Biochemist: The target is the flagellar assembly factor FliW 1 from Helicobacter pylori, and the binder is a nanobody. Both are numbered straight along the chain shown.
Target sequence: MNYFLKAPILGFEHINEVRLEKIDSLFSRLMGQTNSPMALDMVLVNPYCLREYSFVIPKYIELLLELDSHSKVEVYCVVVLQKNLEDSMVNFLAPLVFNSKNGFGAQVALSMMDYPDFGFRDPLKSFVVKERERA
Starting nanobody sequence: QVQLQESGGGLVQAGGSLRLSCAASGRTFNVFLMAWFRQTPGKEREFVAAIFLRLGIPLYADSVKGRLTISRGNAKNTVSLQMNVLKPDDTAVYYCAARAATERKPTAYWGQGTQVTVSS

This is the structural model for those sequences.
Amino acid sequence: MNYFLKAPILGFEHINEVRLEKIDSLFSRLMGQTNSPMALDMVLVNPYCLREYSFVIPKYIELLLELDSHSKVEVYCVVVLQKNLEDSMVNFLAPLVFNSKNGFGAQVALSMMDYPDFGFRDPLKSFVVKERERA
Amino acid sequence: QVQLQESGGGLVQAGGSLRLSCAASGRTFNVFLMAWFRQTPGKEREFVAAIFLRLGIPLYADSVKGRLTISRGNAKNTVSLQMNVLKPDDTAVYYCAARAATERKPTAYWGQGTQVTVSS
């Protein structure tokens, strides 16, 4: 689905239009739609499938995305792929929020002071598999 | 909705190799991860390895790095665990697991397990 960014993605402030495509029930791909030489192409993860995840959407983001009680809100976190893929990381402090009804999106910057259990580079593997499981 | 069938277990001498396989069937389209766990009597299940099916990203417990390799199998929704240089401490029931998500809460599915016995 195509989205217009009402607040930019950090490091890609020149990109206003993106396409979001599902890879599977956990991962999605986000691609920039621009003439810029710095194309956006990133992997997103559904954070609710990885951990307890909740945050307050800032009022200015609610206004920018035109959120109401009937809005369909989708939330994703950026996966920072590493050369050794096992070491890939997730940024839980900068969620992407999309209003799928109107096609608006934004990246939200969260403070670690407000969300001390969220990190900028949390290892993906630490949220997927428990080291121990009772039978 | 998802059924898992393990195969490839058995008896092997220390230093030997085994290849475990797991096939997922049923409503598998929401499965995003397949994994191996193992359990010895009186202990909790221990994570061994996992793989994200579509991206192919493997994950390993520190205790098995370099000896065990998880990979996607030849058939769709199949994973395998290549086990090399086996030690008696690797003796356990090995369970295949799968995780699938439909909304915000993933569901885990478990196989029946396959016995691996490593003799001295």

Structural biologist: Every structure and every binding effect discussed here is computed from models, not measured, so take each one as a prediction.

Biochemist: The first mutation is I57F, made on the starting nanobody. I57 sits in CDR2, where its side chain rests against L85, a leucine on a target helix. Is I57F harmful or helpful to the complex with the target?

Structural biologist: Harmful, and by a large margin, according to the prediction. The F57 mutant gives no binding pose that can be trusted, so there are no new contacts to read. Both side chains are hydrophobic, so greasiness alone can't be what matters. My inference is that the bulkier aromatic ring doesn't fit the space that isoleucine fills beside L85. The starting nanobody remains the running best.

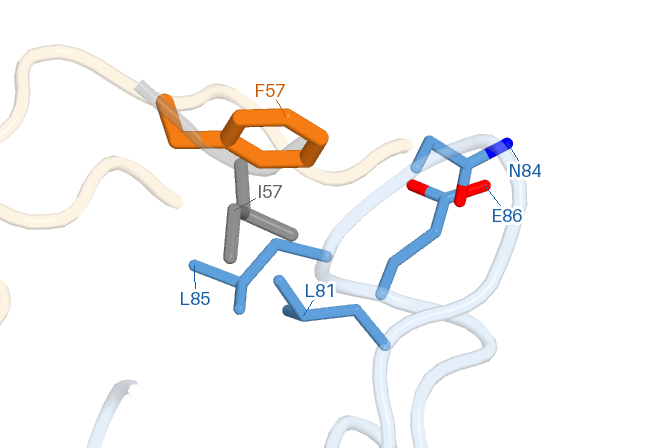
I57F in close-up, with the old side chain in gray, the new one in orange, and target residues L81, N84, L85 and E86 in blue. These views use one predicted model apiece and draw its polar contacts as dashes; the description keeps to bonds found in a majority of the models.

Biochemist: Next is R54A, also in CDR2 and also on the starting nanobody. The R54 side chain hydrogen-bonds to the backbone of I23 and lies against D24, both in a target loop. Comment on whether R54A favours or disfavours binding to the target.

Structural biologist: It favours binding, with a large predicted gain, even though that hydrogen bond disappears. A54 still touches D24, and the whole modelled pose shifts. In the new pose the binder's F37 reaches R132 and its R99 reaches E131, while L55 loses its contact with I23. Perhaps the small alanine frees the nanobody to settle differently, but the contacts can't prove that. R54A is carried forward, and this mutant is the new running best.

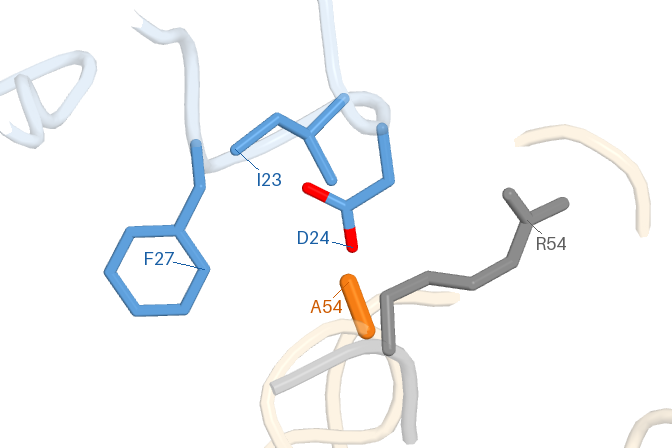
R54A in close-up, with target residues I23, D24 and F27.

Biochemist: On that background comes P106A, in CDR3. P106 packs against C49, a cysteine on a target helix. For binding to the target, is the P106A variant an upgrade or a downgrade?

Structural biologist: An upgrade, as predicted, and a plain one. A106 keeps the contact with C49, so the differences lie elsewhere. L55 regains I23, A101 now packs on S25, and the side chain of R104 hydrogen-bonds to Y48. Proline restricts the backbone and alanine doesn't, so a more adaptable CDR3 may account for some of this, though that is an inference. P106A joins R54A in the running best.

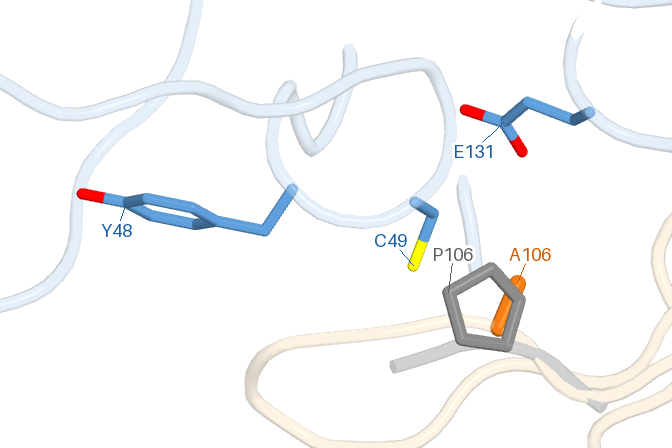
P106A in close-up, with target residues Y48, C49 and E131.

Biochemist: P58T returns to CDR2. P58 lies at the edge of the interface, only grazing the target's L85 and E86. Is this binder improved by P58T?

Structural biologist: It appears so; the predicted gain is again a plain one. The contacts don't readily explain it, because T58 does no more than graze E86, and the backbone hydrogen bond from the binder's Y60 to E86 is lost. One change might help: the binder's K65 no longer sits close to the target's K125, which should ease a repulsion between two positive charges. That is a tentative reading. P58T is kept, so the running best now carries R54A, P106A and P58T.

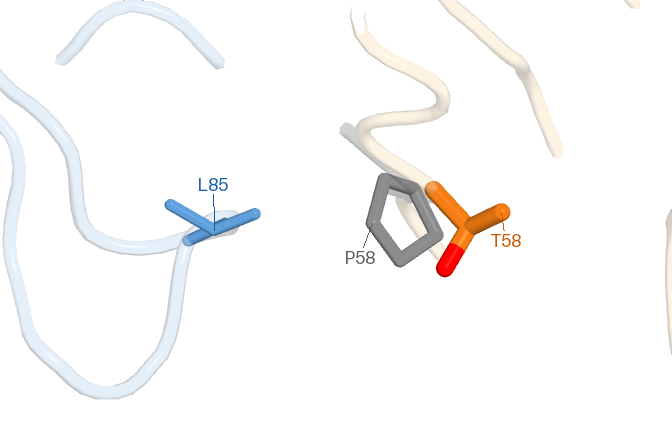
P58T in close-up, with target residue L85.

Biochemist: F32L moves to CDR1. In the running best, the F32 ring packs against L26 in a target loop and against C49. Is F32L harmful or helpful to the complex with the target?

Structural biologist: Harmful, with a large predicted loss. L32 still reaches L26 and picks up D24, but its contact with C49 is gone. The neighbourhood changes too: N30 loses its backbone hydrogen bond to S25 and its packing there, and R99 loses its hydrogen bond to the backbone of C49. New contacts from A50, F52 and R99 to the target's F127 and V128 region don't make up for this. Leucine is hydrophobic but smaller and not aromatic, so the likely lesson is that this spot wants the broad face of a ring. F32 stays in the running best.

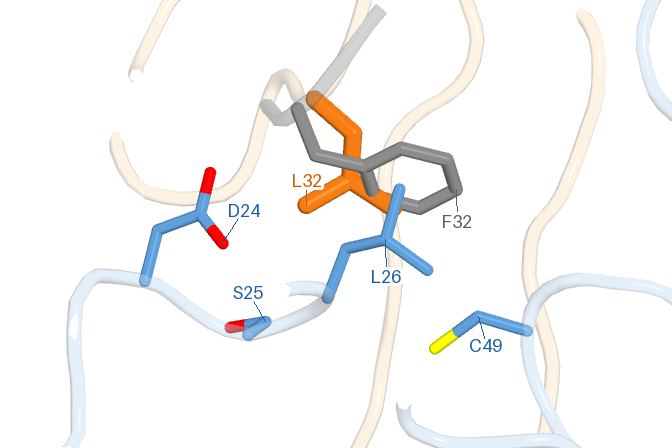
F32L in close-up, with target residues D24, S25, L26 and C49.

Biochemist: R99S is in CDR3. The R99 side chain hydrogen-bonds to the backbone of C49 and F127, and it forms a salt bridge with E131. Comment on whether R99S favours or disfavours binding to the target.

Structural biologist: It disfavours binding, and the predicted loss is large. The S99 mutant has no pose reliable enough to interpret. Serine is short and uncharged, so it can't supply the salt bridge and is unlikely to span the same contacts. That probably explains the result, and the running best keeps R99.

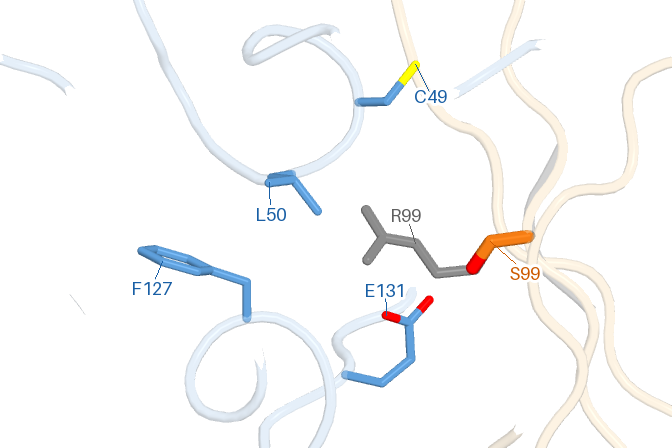
R99S in close-up, with the variant laid onto the earlier design's pose and target residues C49, L50, F127 and E131.

Biochemist: K105R is also in CDR3. K105 packs against A135, at the very end of the target chain. For binding to the target, is the K105R variant an upgrade or a downgrade?

Structural biologist: Neither; the prediction makes it a sideways move. R105 leaves A135 and lightly touches Y48 and C49 instead, while the neighbouring R104 gains a hydrogen bond to the backbone of V73 on the target. The positive charge is preserved, and the contacts given up and gained may roughly cancel. With no clear gain, the running best keeps K105.

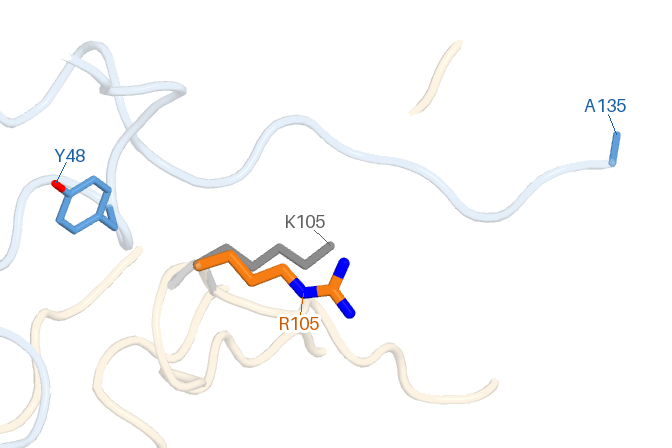
K105R in close-up, with target residues Y48 and A135.

Biochemist: L55G goes back to CDR2. L55 packs against I23 and F27, two hydrophobic target residues. Is this binder improved by L55G?

Structural biologist: It appears not; predicted binding worsens by a wide margin. No dependable pose emerges for G55. Glycine has no side chain to place against I23 and F27, so losing that hydrophobic contact is the likely cause. L55 stays.

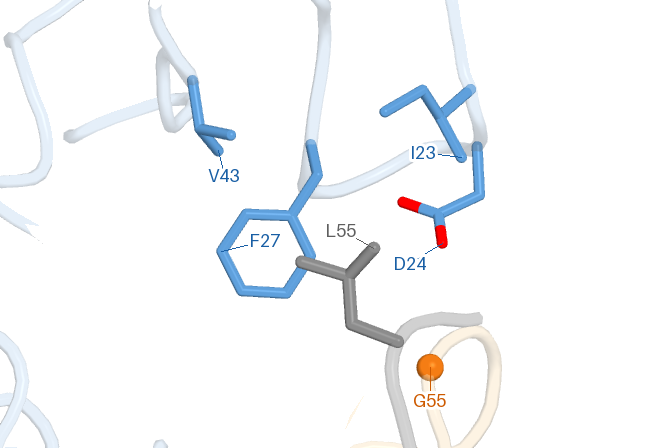
L55G in close-up, with target residues I23, D24, F27 and V43.

Biochemist: I57M revisits the position of the first mutation, now in the running best. I57 still packs against L85. Is I57M harmful or helpful to the complex with the target?

Structural biologist: Harmful, though the predicted loss is plain, not as large as the one for I57F. M57 keeps its contact with L85, so the contact list doesn't show what went wrong. Methionine is hydrophobic but longer and more flexible than isoleucine. Together with I57F, that hints that the compact, branched shape of isoleucine suits this spot. The running best is unchanged.

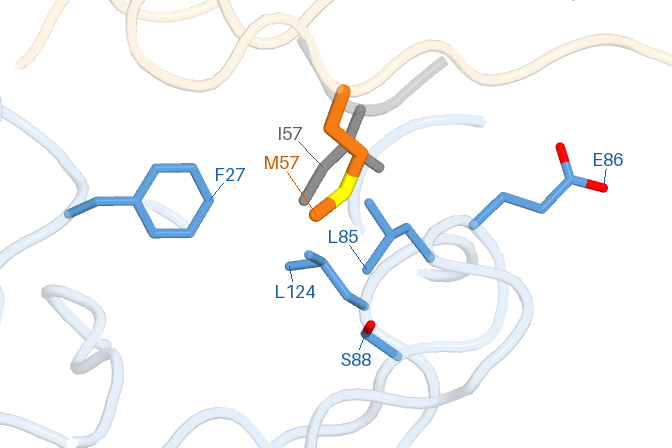
I57M in close-up, with target residues F27, L85, E86, S88 and L124.

Biochemist: A108Q lies in CDR3. A108 barely meets the target, brushing E131 and R132. Comment on whether A108Q favours or disfavours binding to the target.

Structural biologist: It does neither, by prediction. Q108 packs more fully on R132, and the binder's R45 gains E131. Meanwhile R99 exchanges its hydrogen bond to the C49 backbone for one to the V128 backbone, and ends up near R132, which has the same charge. The extra polar contact may be offset by that less comfortable setting for R99. A108 remains in the running best.

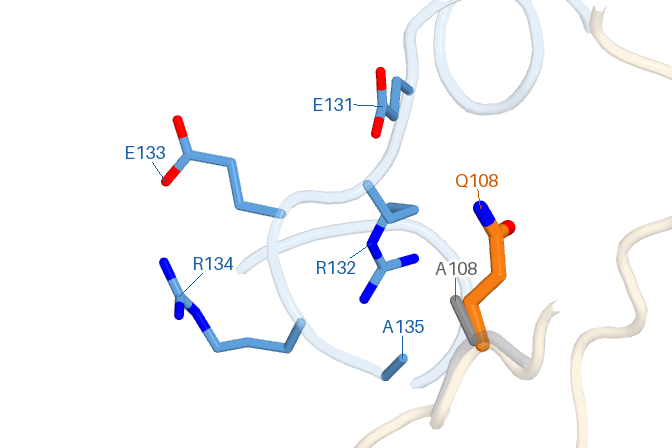
A108Q in close-up, with target residues E131, R132, E133, R134 and A135.

Biochemist: L55E tests the L55 position a second time, with the same I23 and F27 contacts at stake. For binding to the target, is the L55E variant an upgrade or a downgrade?

Structural biologist: A downgrade, and a large one in the predictions. As with L55G, the model offers no trustworthy pose. Glutamate has a side chain of reasonable length, but it is negatively charged, a poor match for hydrophobic I23 and F27, and D24 nearby is negative as well. Glycine and glutamate have in common that neither offers a greasy side chain, which is probably what this position needs. L55 is retained.

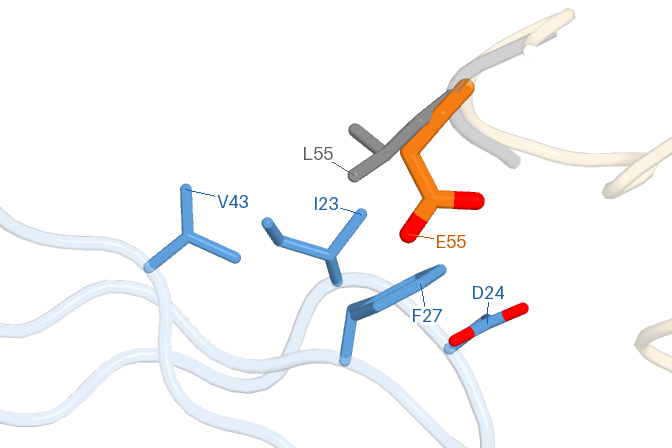
L55E in close-up, with the variant laid onto the earlier design's pose and target residues I23, D24, F27 and V43.

Biochemist: A54V changes the alanine that R54A introduced in CDR2. A54 packs against D24. Is this binder improved by A54V?

Structural biologist: It appears not; the prediction shows essentially no change. V54 holds on to D24 and adds I23, yet the additional hydrophobic contact brings no visible benefit. The position seems to tolerate a small hydrophobic residue of either size. The running best keeps A54.

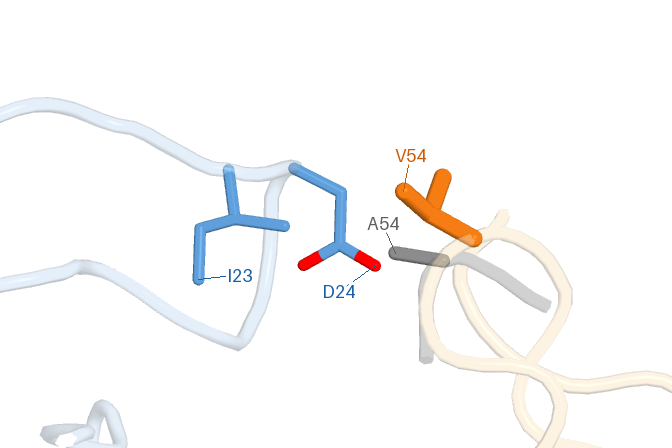
A54V in close-up, with target residues I23 and D24.

Biochemist: V31K is in CDR1. V31 only skims S25 in the target loop. Is V31K harmful or helpful to the complex with the target?

Structural biologist: Harmful, with a plain predicted loss. K31 still only skims S25, and A101 in CDR3 loses its packing on that same serine. R104 gains a hydrogen bond to the V73 backbone, but that isn't enough to rescue the mutant. The lysine brings a charge without finding an opposite charge to pair with, which may be the cost. V31 stays.

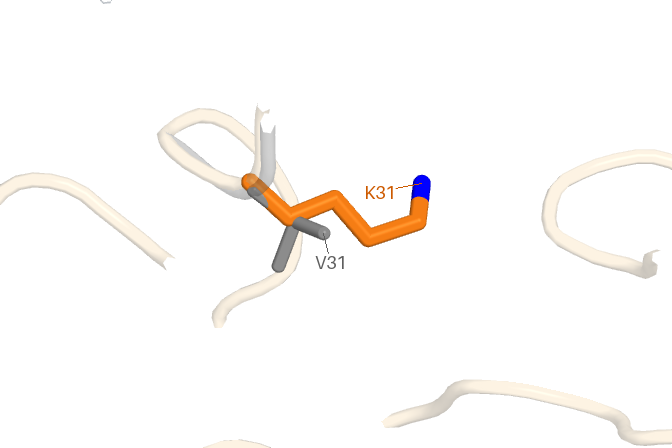
V31K in close-up, with no target residue near enough to be drawn.

Biochemist: A101S is in CDR3, where A101 packs on S25. Comment on whether A101S favours or disfavours binding to the target.

Structural biologist: It does neither; predicted binding is about the same. S101 makes only light contact with S25, N46 and C49, while R104 again gains the V73 backbone hydrogen bond. Serine is nearly as small as alanine, so an even trade is plausible. A101 is kept.

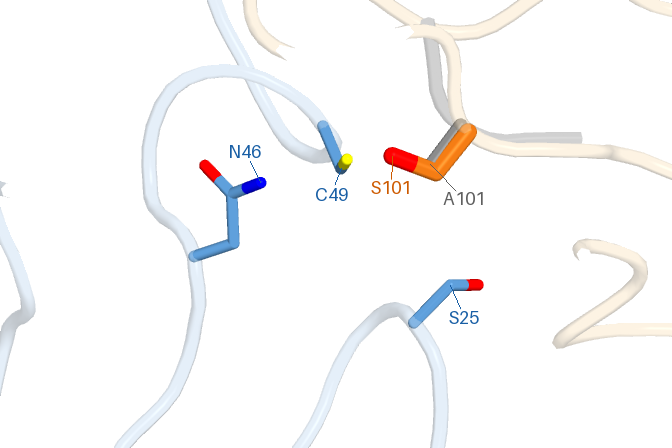
A101S in close-up, with target residues S25, N46 and C49.

Biochemist: A101V puts a larger hydrophobic residue at the same position, where alanine packs on S25. For binding to the target, is the A101V variant an upgrade or a downgrade?

Structural biologist: A downgrade, of plain size in the predictions. V101 keeps S25 and adds C49, so more contact comes with weaker expected binding. Since serine is tolerated and valine isn't, the extra bulk is the likelier problem. The running best holds.

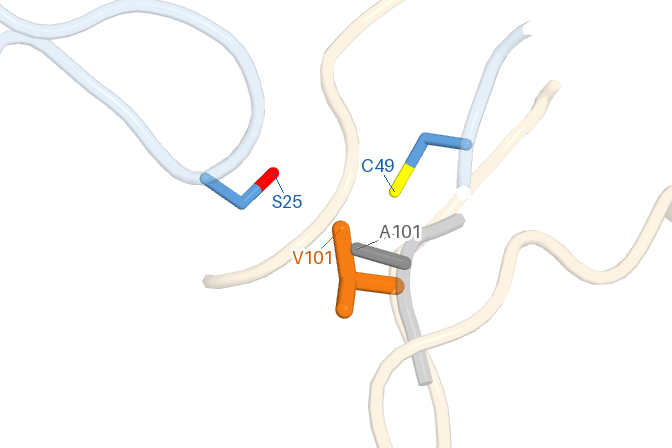
A101V in close-up, with target residues S25 and C49.

Biochemist: So which design finishes as the overall best?

Structural biologist: The one carrying R54A, P106A and P58T, predicted to bind far better than the starting nanobody.
Final nanobody sequence: QVQLQESGGGLVQAGGSLRLSCAASGRTFNVFLMAWFRQTPGKEREFVAAIFLALGITLYADSVKGRLTISRGNAKNTVSLQMNVLKPDDTAVYYCAARAATERKATAYWGQGTQVTVSS

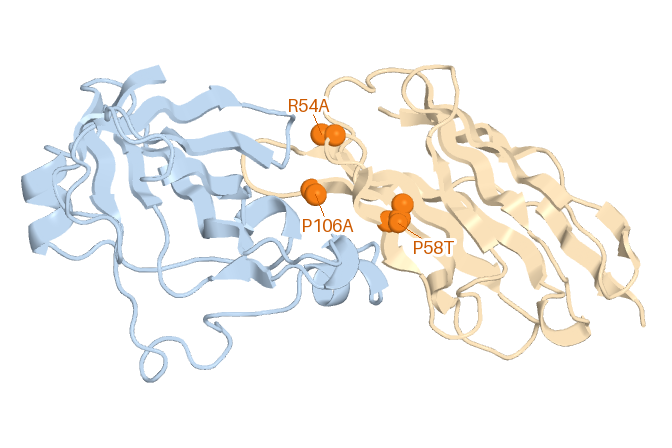
The whole final complex, with the target in pale blue, the binder in pale orange, and the side chains that differ from the start as orange spheres.

Biochemist: What does this target want from a binder?

Structural biologist: The predictions favor a hydrophobic core with a well-placed positive charge beside it. In CDR1, position 32 wants an aromatic ring against L26 and C49; leucine falls short. In CDR2, position 55 needs a greasy side chain for I23 and F27, so avoid glycine or a negative charge. Position 57 favors isoleucine against L85 over phenylalanine or methionine. F52, L33 and L59 also pack on the hydrophobic surface around L26 and V128, but they weren't varied, so their importance is only inferred.

In CDR3, keep arginine at 99, where it meets E131 and nearby backbone; serine fails there. K65 similarly pairs with E86, though it is untested.

Elsewhere, small is often enough. Alanine beats arginine at 54, with valine equally good, and alanine beats proline at 106. Position 101 accepts alanine or serine but not valine. Threonine is preferred to proline at 58, for reasons that remain unclear. Avoid lysine at 31, and don't assume that an added contact means stronger binding: A54V and A101V both gain one, and neither is predicted to help.